A minibinder and a Knr4/Smi1-like domain

The starting design is a helical minibinder of 88 residues that sits against a Knr4/Smi1-like domain-containing protein from Bacteroidota, on a surface made mostly of loops. Every structure and outcome here is a computational prediction, not an assay result.

Target: MEIKHLKELQENPKMYGYPGIINKPLTESEISRLEQLYNDGKQFPLALKELLFLAGDLCYVLEYGTHDSQRELQDYVRQILMEENKEITDPYLVIDIYGGSQFLFVYLNQGDDPIVYIARYFDKTNWIKALSYTISEYISVSIERTKQGRNPF

Starting binder: GTYRLEMFFNELIDVGYSPSMIRLIFAIFRKFVREGLEDNDLVKLLMDEAKFTESRSNKIALQLQKAKNSMDSKQEVFDAIDRLVGRL

Co-folded model of the target and the binder:
Amino acid sequence: MEIKHLKELQENPKMYGYPGIINKPLTESEISRLEQLYNDGKQFPLALKELLFLAGDLCYVLEYGTHDSQRELQDYVRQILMEENKEITDPYLVIDIYGGSQFLFVYLNQGDDPIVYIARYFDKTNWIKALSYTISEYISVSIERTKQGRNPF
Amino acid sequence: GTYRLEMFFNELIDVGYSPSMIRLIFAIFRKFVREGLEDNDLVKLLMDEAKFTESRSNKIALQLQKAKNSMDSKQEVFDAIDRLVGRL
């Protein structure tokens, strides 16, 4: 798979300063399965496909929780929303879950390098907000923060 | 600070890990920090002692490493572990 949007992630597969922490990919077949499950067989946005191909099993700048698979993560979040009587009605995929109260996601129908959204699922109103980053921008900023924030002690 | 470790602890509860499994994960983390082990050793300990898959072990190890990096000393880590495990 040729990389268009996430070249910096491709070029930095190991966490700076922690070379034993290495991004882990999904196969194209595994990505296709996720497309079947969550996008009615339509392809994911190109930047999202690249993210999964480069780091879909482990990404050192994202948190996928403690699940064995992307499918488990995606279904876990959908269960949380159901329990909170909340719904995201457009096709979406979670890219980060943090702190037991929020997750980051993208809509699957908003172009090749979609805007990242945050969902704060315990908020009563305005619980979904757009961040000021596309996937590629969010990943790039996150990689650079890792390089600058690393503390060897 | 200890905030990242606290959020990870709460996530383990929310996902449904048993108290005994949470104690084991935190015991492995204590050993990792105490002995100054390398990152790959943490993954191996999680697989060998907690019997997690490699995929799950990588994810747990990443969260533990990030939590360690947010704290200033081994003693801060040990105190946080004791406090959190004590809630079980």

The binder's helix 4 supplies most of the contacts, setting R56, K59 and K66 against acidic target residues and L62 against the target's I21, L58 and Y60. Helix 1 and the following loop lie alongside, reaching the target's T66. This design is our first running best.

1. Q: Binder M7 rests on target G99, while binder R56 forms salt bridges with target D68 and E72 and a hydrogen bond to the backbone of T66. Is the binder worse after M7W and R56N?

A: Yes, it is predicted to bind far worse, and no reliable bound arrangement emerges. Asparagine gives up the charge and tryptophan adds bulk, so either could be responsible.

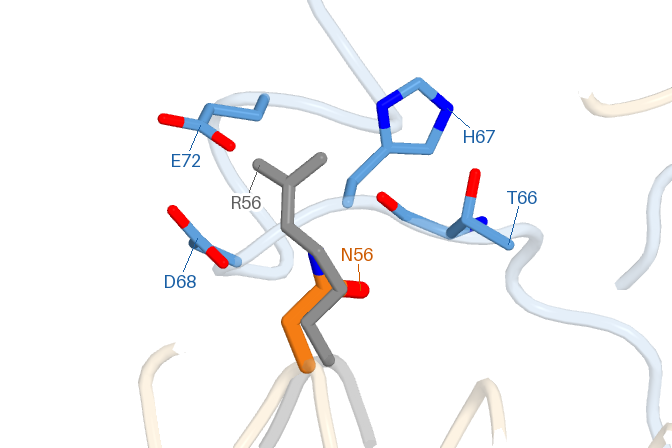
R56N beside target T66, H67, D68 and E72, with the old side chain gray, the new one orange and target residues blue. Each close-up shows one of several predicted models, with close polar atoms joined by dashes; only those that persist from model to model count as bonds in the text.

2. Q: Binder R56 pairs with target D68 and E72, and N69, farther along helix 4, hydrogen-bonds to target Y18. Does a variant with R56E and N69E hold on more tightly?

A: Seemingly not; its modelled grip loosens greatly, leaving its placement uncertain. A glutamate facing two acids suggests repulsion, though N69E may contribute too.

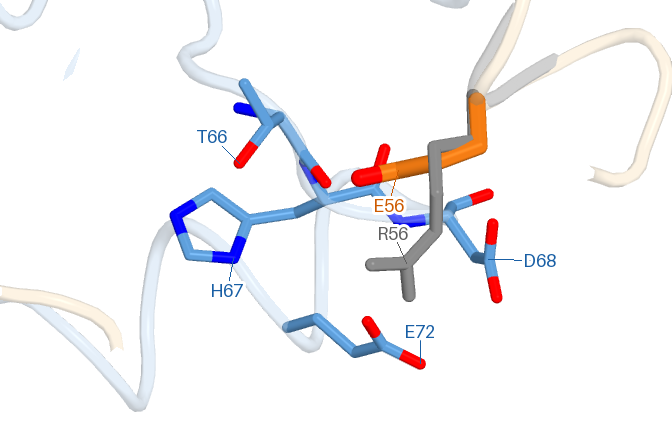
R56E, laid onto the earlier design's pose, with target T66, H67, D68 and E72.

3. Q: Binder T53, in the loop before helix 4, hydrogen-bonds to target D68. Binder S55, in that helix, bonds to target D57 and the backbone of D68. Do T53N and S55N cost us anything?

A: Yes, much of the predicted binding is lost, and the contacts cannot be assigned with confidence. Asparagine is also polar, but its larger amide may not fit where one or both hydroxyls did.

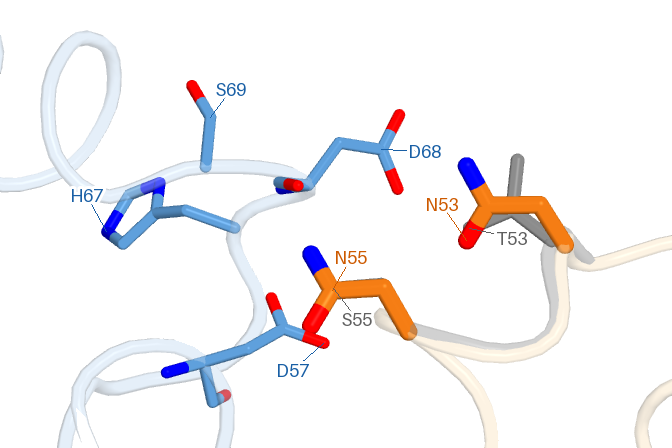
S55N and T53N, laid onto the earlier design's pose, with target D57, H67, D68 and S69.

4. Q: In helix 1, binder F8 leans on target T66. If you tried F8G, what would you anticipate?

A: Essentially no change in computed binding. Glycine makes no lasting target contact, so the ring appears dispensable, perhaps because binder Y17 and I60 also cover that threonine. The starting design remains the running best.

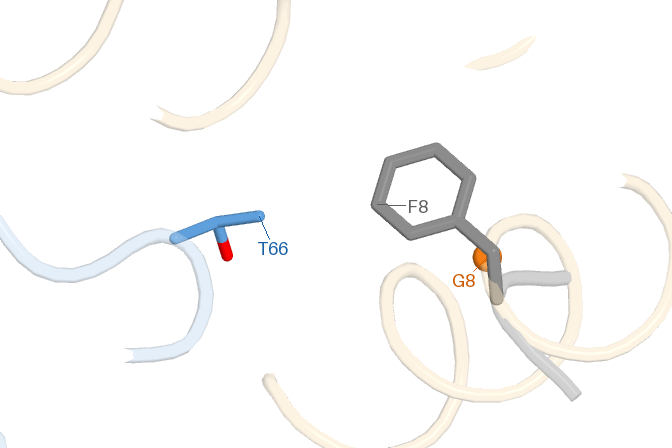
F8G with target T66.

5. Q: The binder's loop residue Y17 lies against target T66, hydrogen-bonding to its side chain and backbone, while binder R56 bridges to target D68 and E72. Do Y17S and R56T weaken the interaction?

A: Yes, the predicted interaction weakens. Binder S17 has no stable partner, and T56 hydrogen-bonds to target D68 without the salt bridges. Binder E11 picks up contacts with target G65 and T66, apparently too little to compensate. Either replacement could account for the decline.

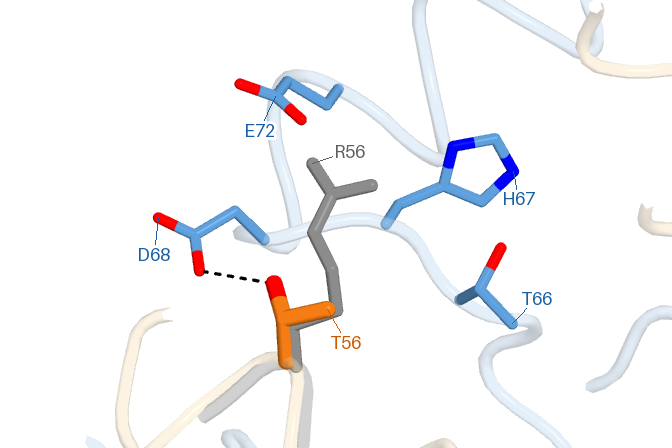
R56T with target T66, H67, D68 and E72.

6. Q: In helix 1, binder E11 only grazes target G65 and T66, while binder V15 nestles against target H67 and Y76. Is the binder worse after E11G and V15A?

A: No, it is predicted to bind better, and this variant becomes the running best. Binder G11 makes no consistent contact, and A15 just brushes target T66 and Y76. Elsewhere, binder L12 now meets target T66, and binder Q63 hydrogen-bonds to the backbone of target G65. Smaller side chains may let their neighbours settle onto this loop, though neither replacement can be credited alone.

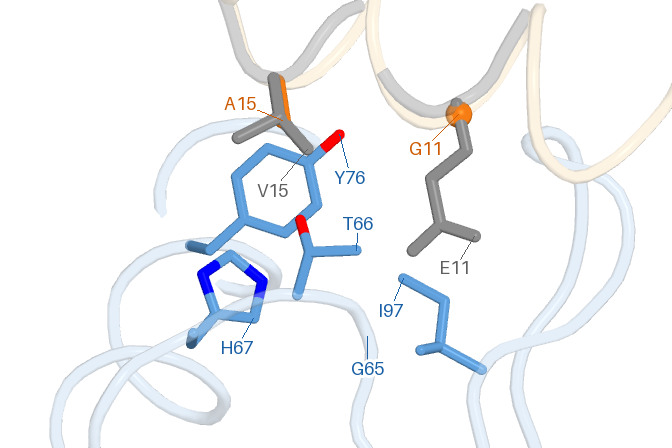
V15A and E11G with target G65, T66, H67, Y76 and I97.

7. Q: Binder R56 still pairs with target D68 and E72, while binder K66 pairs with target E63 and hydrogen-bonds to the backbone of Y60. Does a variant with R56K and K66Q hold on more tightly?

A: Seemingly not; its computed grip loosens. Binder K56 touches target T66 and D68 without salt bridges, binder Q66 keeps only the backbone bond, and binder L12 leaves target T66. Lysine seems unable to reproduce arginine's reach and geometry, but the charge lost with K66Q may also matter.

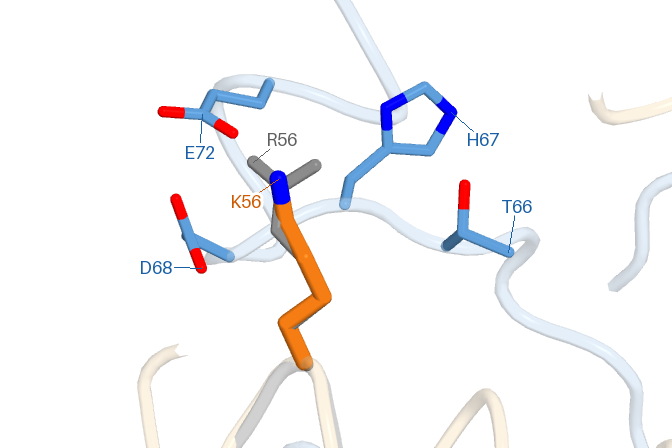
R56K with target T66, H67, D68 and E72.

8. Q: Binder T53 hydrogen-bonds to target D68. Does T53S cost us anything?

A: No cost; predicted binding holds. Serine makes the same bond, suggesting that threonine's methyl group adds little. The running best keeps T53.

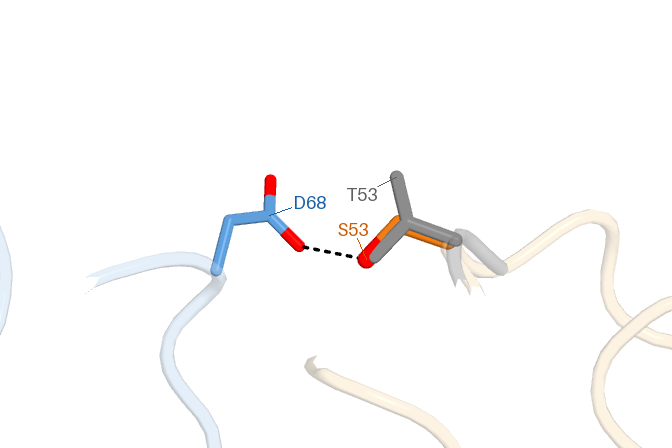
T53S with target D68.

9. Q: Binder A15 lightly touches target T66 and Y76. What would you anticipate from A15V?

A: Essentially no change in modelled binding. Valine regains its contacts with target H67 and Y76 to no evident benefit. This points to E11G as the likelier source of the gain in variant 6. The running best keeps A15.

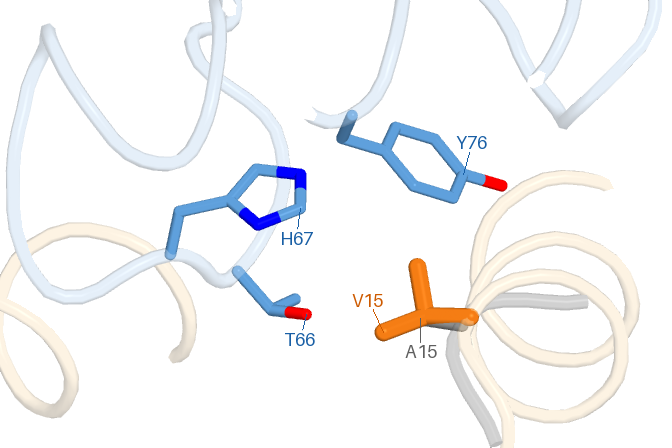
A15V with target T66, H67 and Y76.

10. Q: Binder S55 hydrogen-bonds to target D57 and the backbone of D68. Does S55Y weaken the interaction?

A: Yes, the predicted interaction weakens sharply, with no dependable bound structure. Tyrosine has a hydroxyl too, but carries it at the end of a ring that probably cannot fit the space serine occupies.

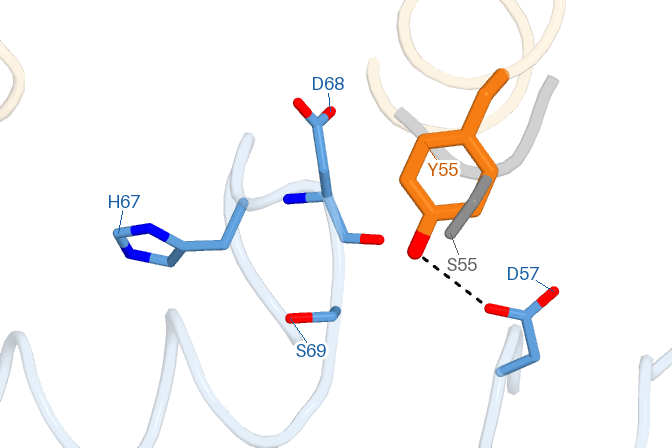
S55Y with target D57, H67, D68 and S69.

11. Q: Binder D14, in helix 1, makes only glancing contact with target Y76 and G100. Is the binder worse after D14A than the running best is?

A: No, it is expected to bind better, and D14A joins the running best. The backbone of binder A14 hydrogen-bonds to target Y76, and binder T53 again rests against target D68. Removing a poorly paired negative charge may ease the approach to an acidic target, and alanine also suits a helix better than aspartate does.

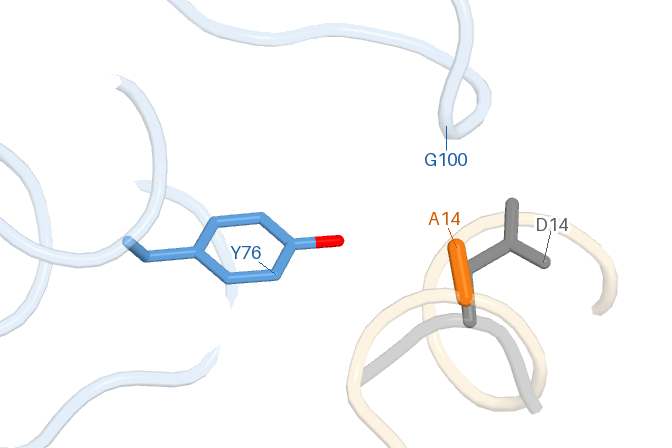
D14A with target Y76 and G100.

12. Q: Binder T53 now both presses against target D68 and hydrogen-bonds to it. In this setting, does the T53S variant hold on more tightly?

A: Seemingly not; its predicted grip stays similar. Serine keeps the bond but loses the packing, and the backbone of binder A15 gains a bond to target Y76. Again a small hydroxyl side chain appears sufficient, and the running best is unchanged.

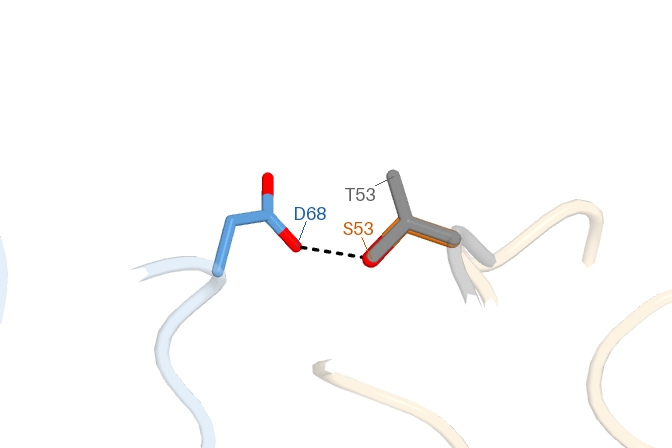
T53S beside target D68.

13. Q: Binder G11 skims target G99 and G100, and binder T53 holds target D68. Do G11E and T53S together cost us anything?

A: No cost; computed binding holds, though neither is carried forward. Binder S53 keeps its bond, and A15 rests on target Y76. Binder E11 now lies against target I97 and hydrogen-bonds to Y76 and the backbones of G99 and G100. With binder D14 gone, glutamate finds partners it lacked at the start, which may offset the cost of placing a charge here.

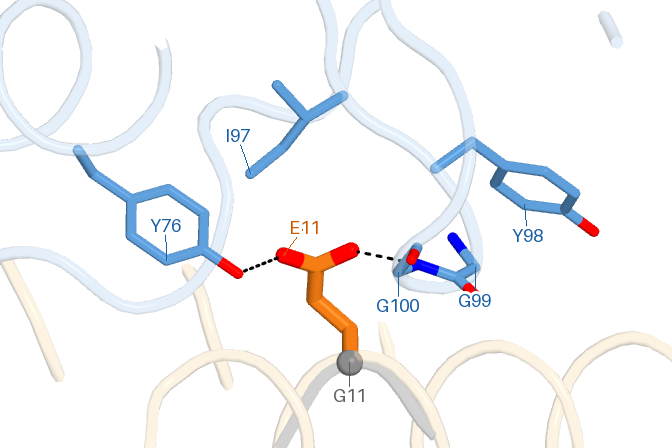
G11E with target Y76, I97, Y98, G99 and G100.

14. Q: Binder K59 forms a salt bridge with target D57, bonds to its backbone and lies along target Y64. Binder K66 engages target E63 and Y60. What would you anticipate from K59Y and K66N?

A: A large decline in predicted binding, with no trustworthy placement on the target. Losing two positive charges at an acidic surface is a plausible cause, as is crowding by tyrosine, but the two replacements cannot be separated.

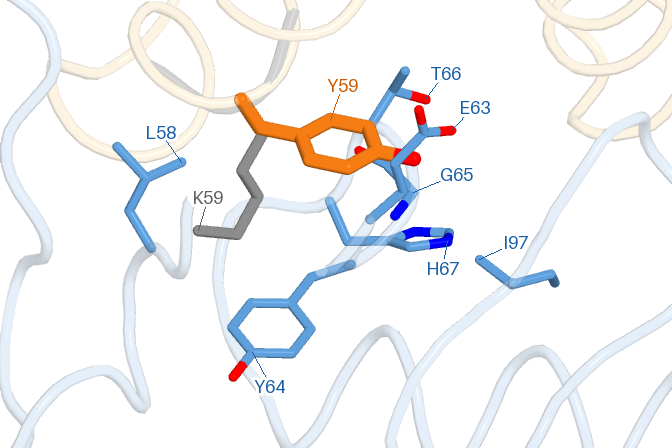
K59Y, laid onto the earlier design's pose, with target L58, E63, Y64, G65, T66, H67 and I97.

15. Q: Binder R4, early in helix 1, forms a salt bridge with target E63. Does R4M weaken the interaction?

A: No, the modelled interaction is essentially unaffected. Methionine scarcely reaches target Y98, and binder A14 gains contact with target G100. Binder D39 leaves target G20, and binder K66 also loses its bridge to target E63, so pairing with that acid appears optional. The running best keeps R4.

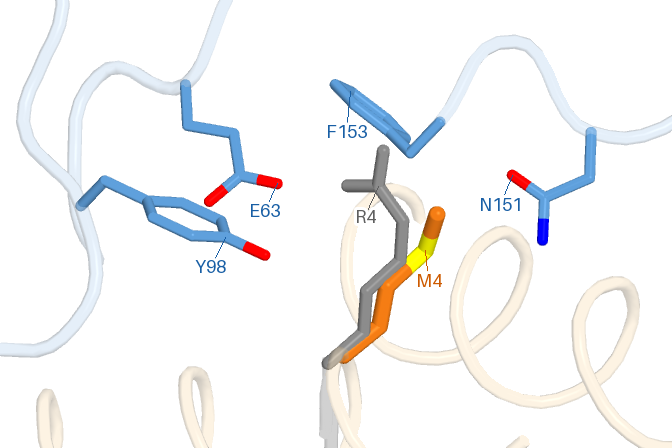
R4M with target E63, Y98, N151 and F153.

The best design overall is variant 11, carrying E11G, D14A and V15A. It is predicted to bind far better than the start, with a confidently modelled interface.

Final binder: GTYRLEMFFNGLIAAGYSPSMIRLIFAIFRKFVREGLEDNDLVKLLMDEAKFTESRSNKIALQLQKAKNSMDSKQEVFDAIDRLVGRL

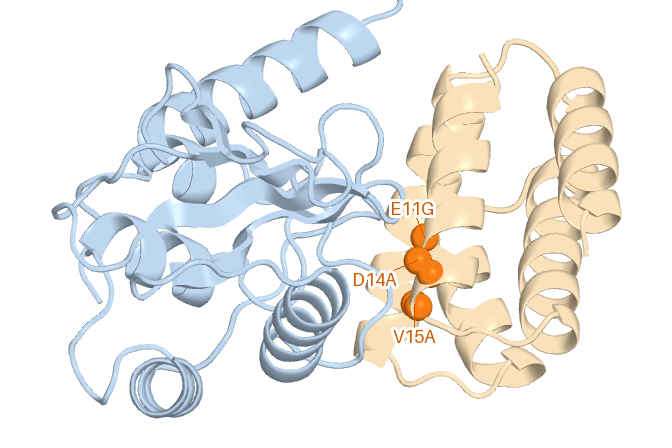
The whole final complex, with the target pale blue, the binder pale orange and side chains that differ from the start as orange spheres.

So what does this target want from a binder? The predictions favor small hydroxyl side chains and long positive ones facing the target's D57, D68 and E72: threonine or serine at binder position 53, serine at 55, arginine at 56 and lysine at 59. The case for the last two rests on paired replacements. Around this core, binder L12, Y17 and I60 cover target T66, binder L62 meets a hydrophobic patch, and binder K66 and N69 add hydrogen bonds, though none of these is tested alone.

Along the binder's helix 1, the predictions favor alanine over aspartate at 14 and accept glycine at 11, or glutamate when it has partners. Positions 4, 8 and 15 tolerate the alternatives tried. The predictions argue against bulk at 55, against giving up R56 or K59, and against acidic side chains that approach this target with nothing to bond to.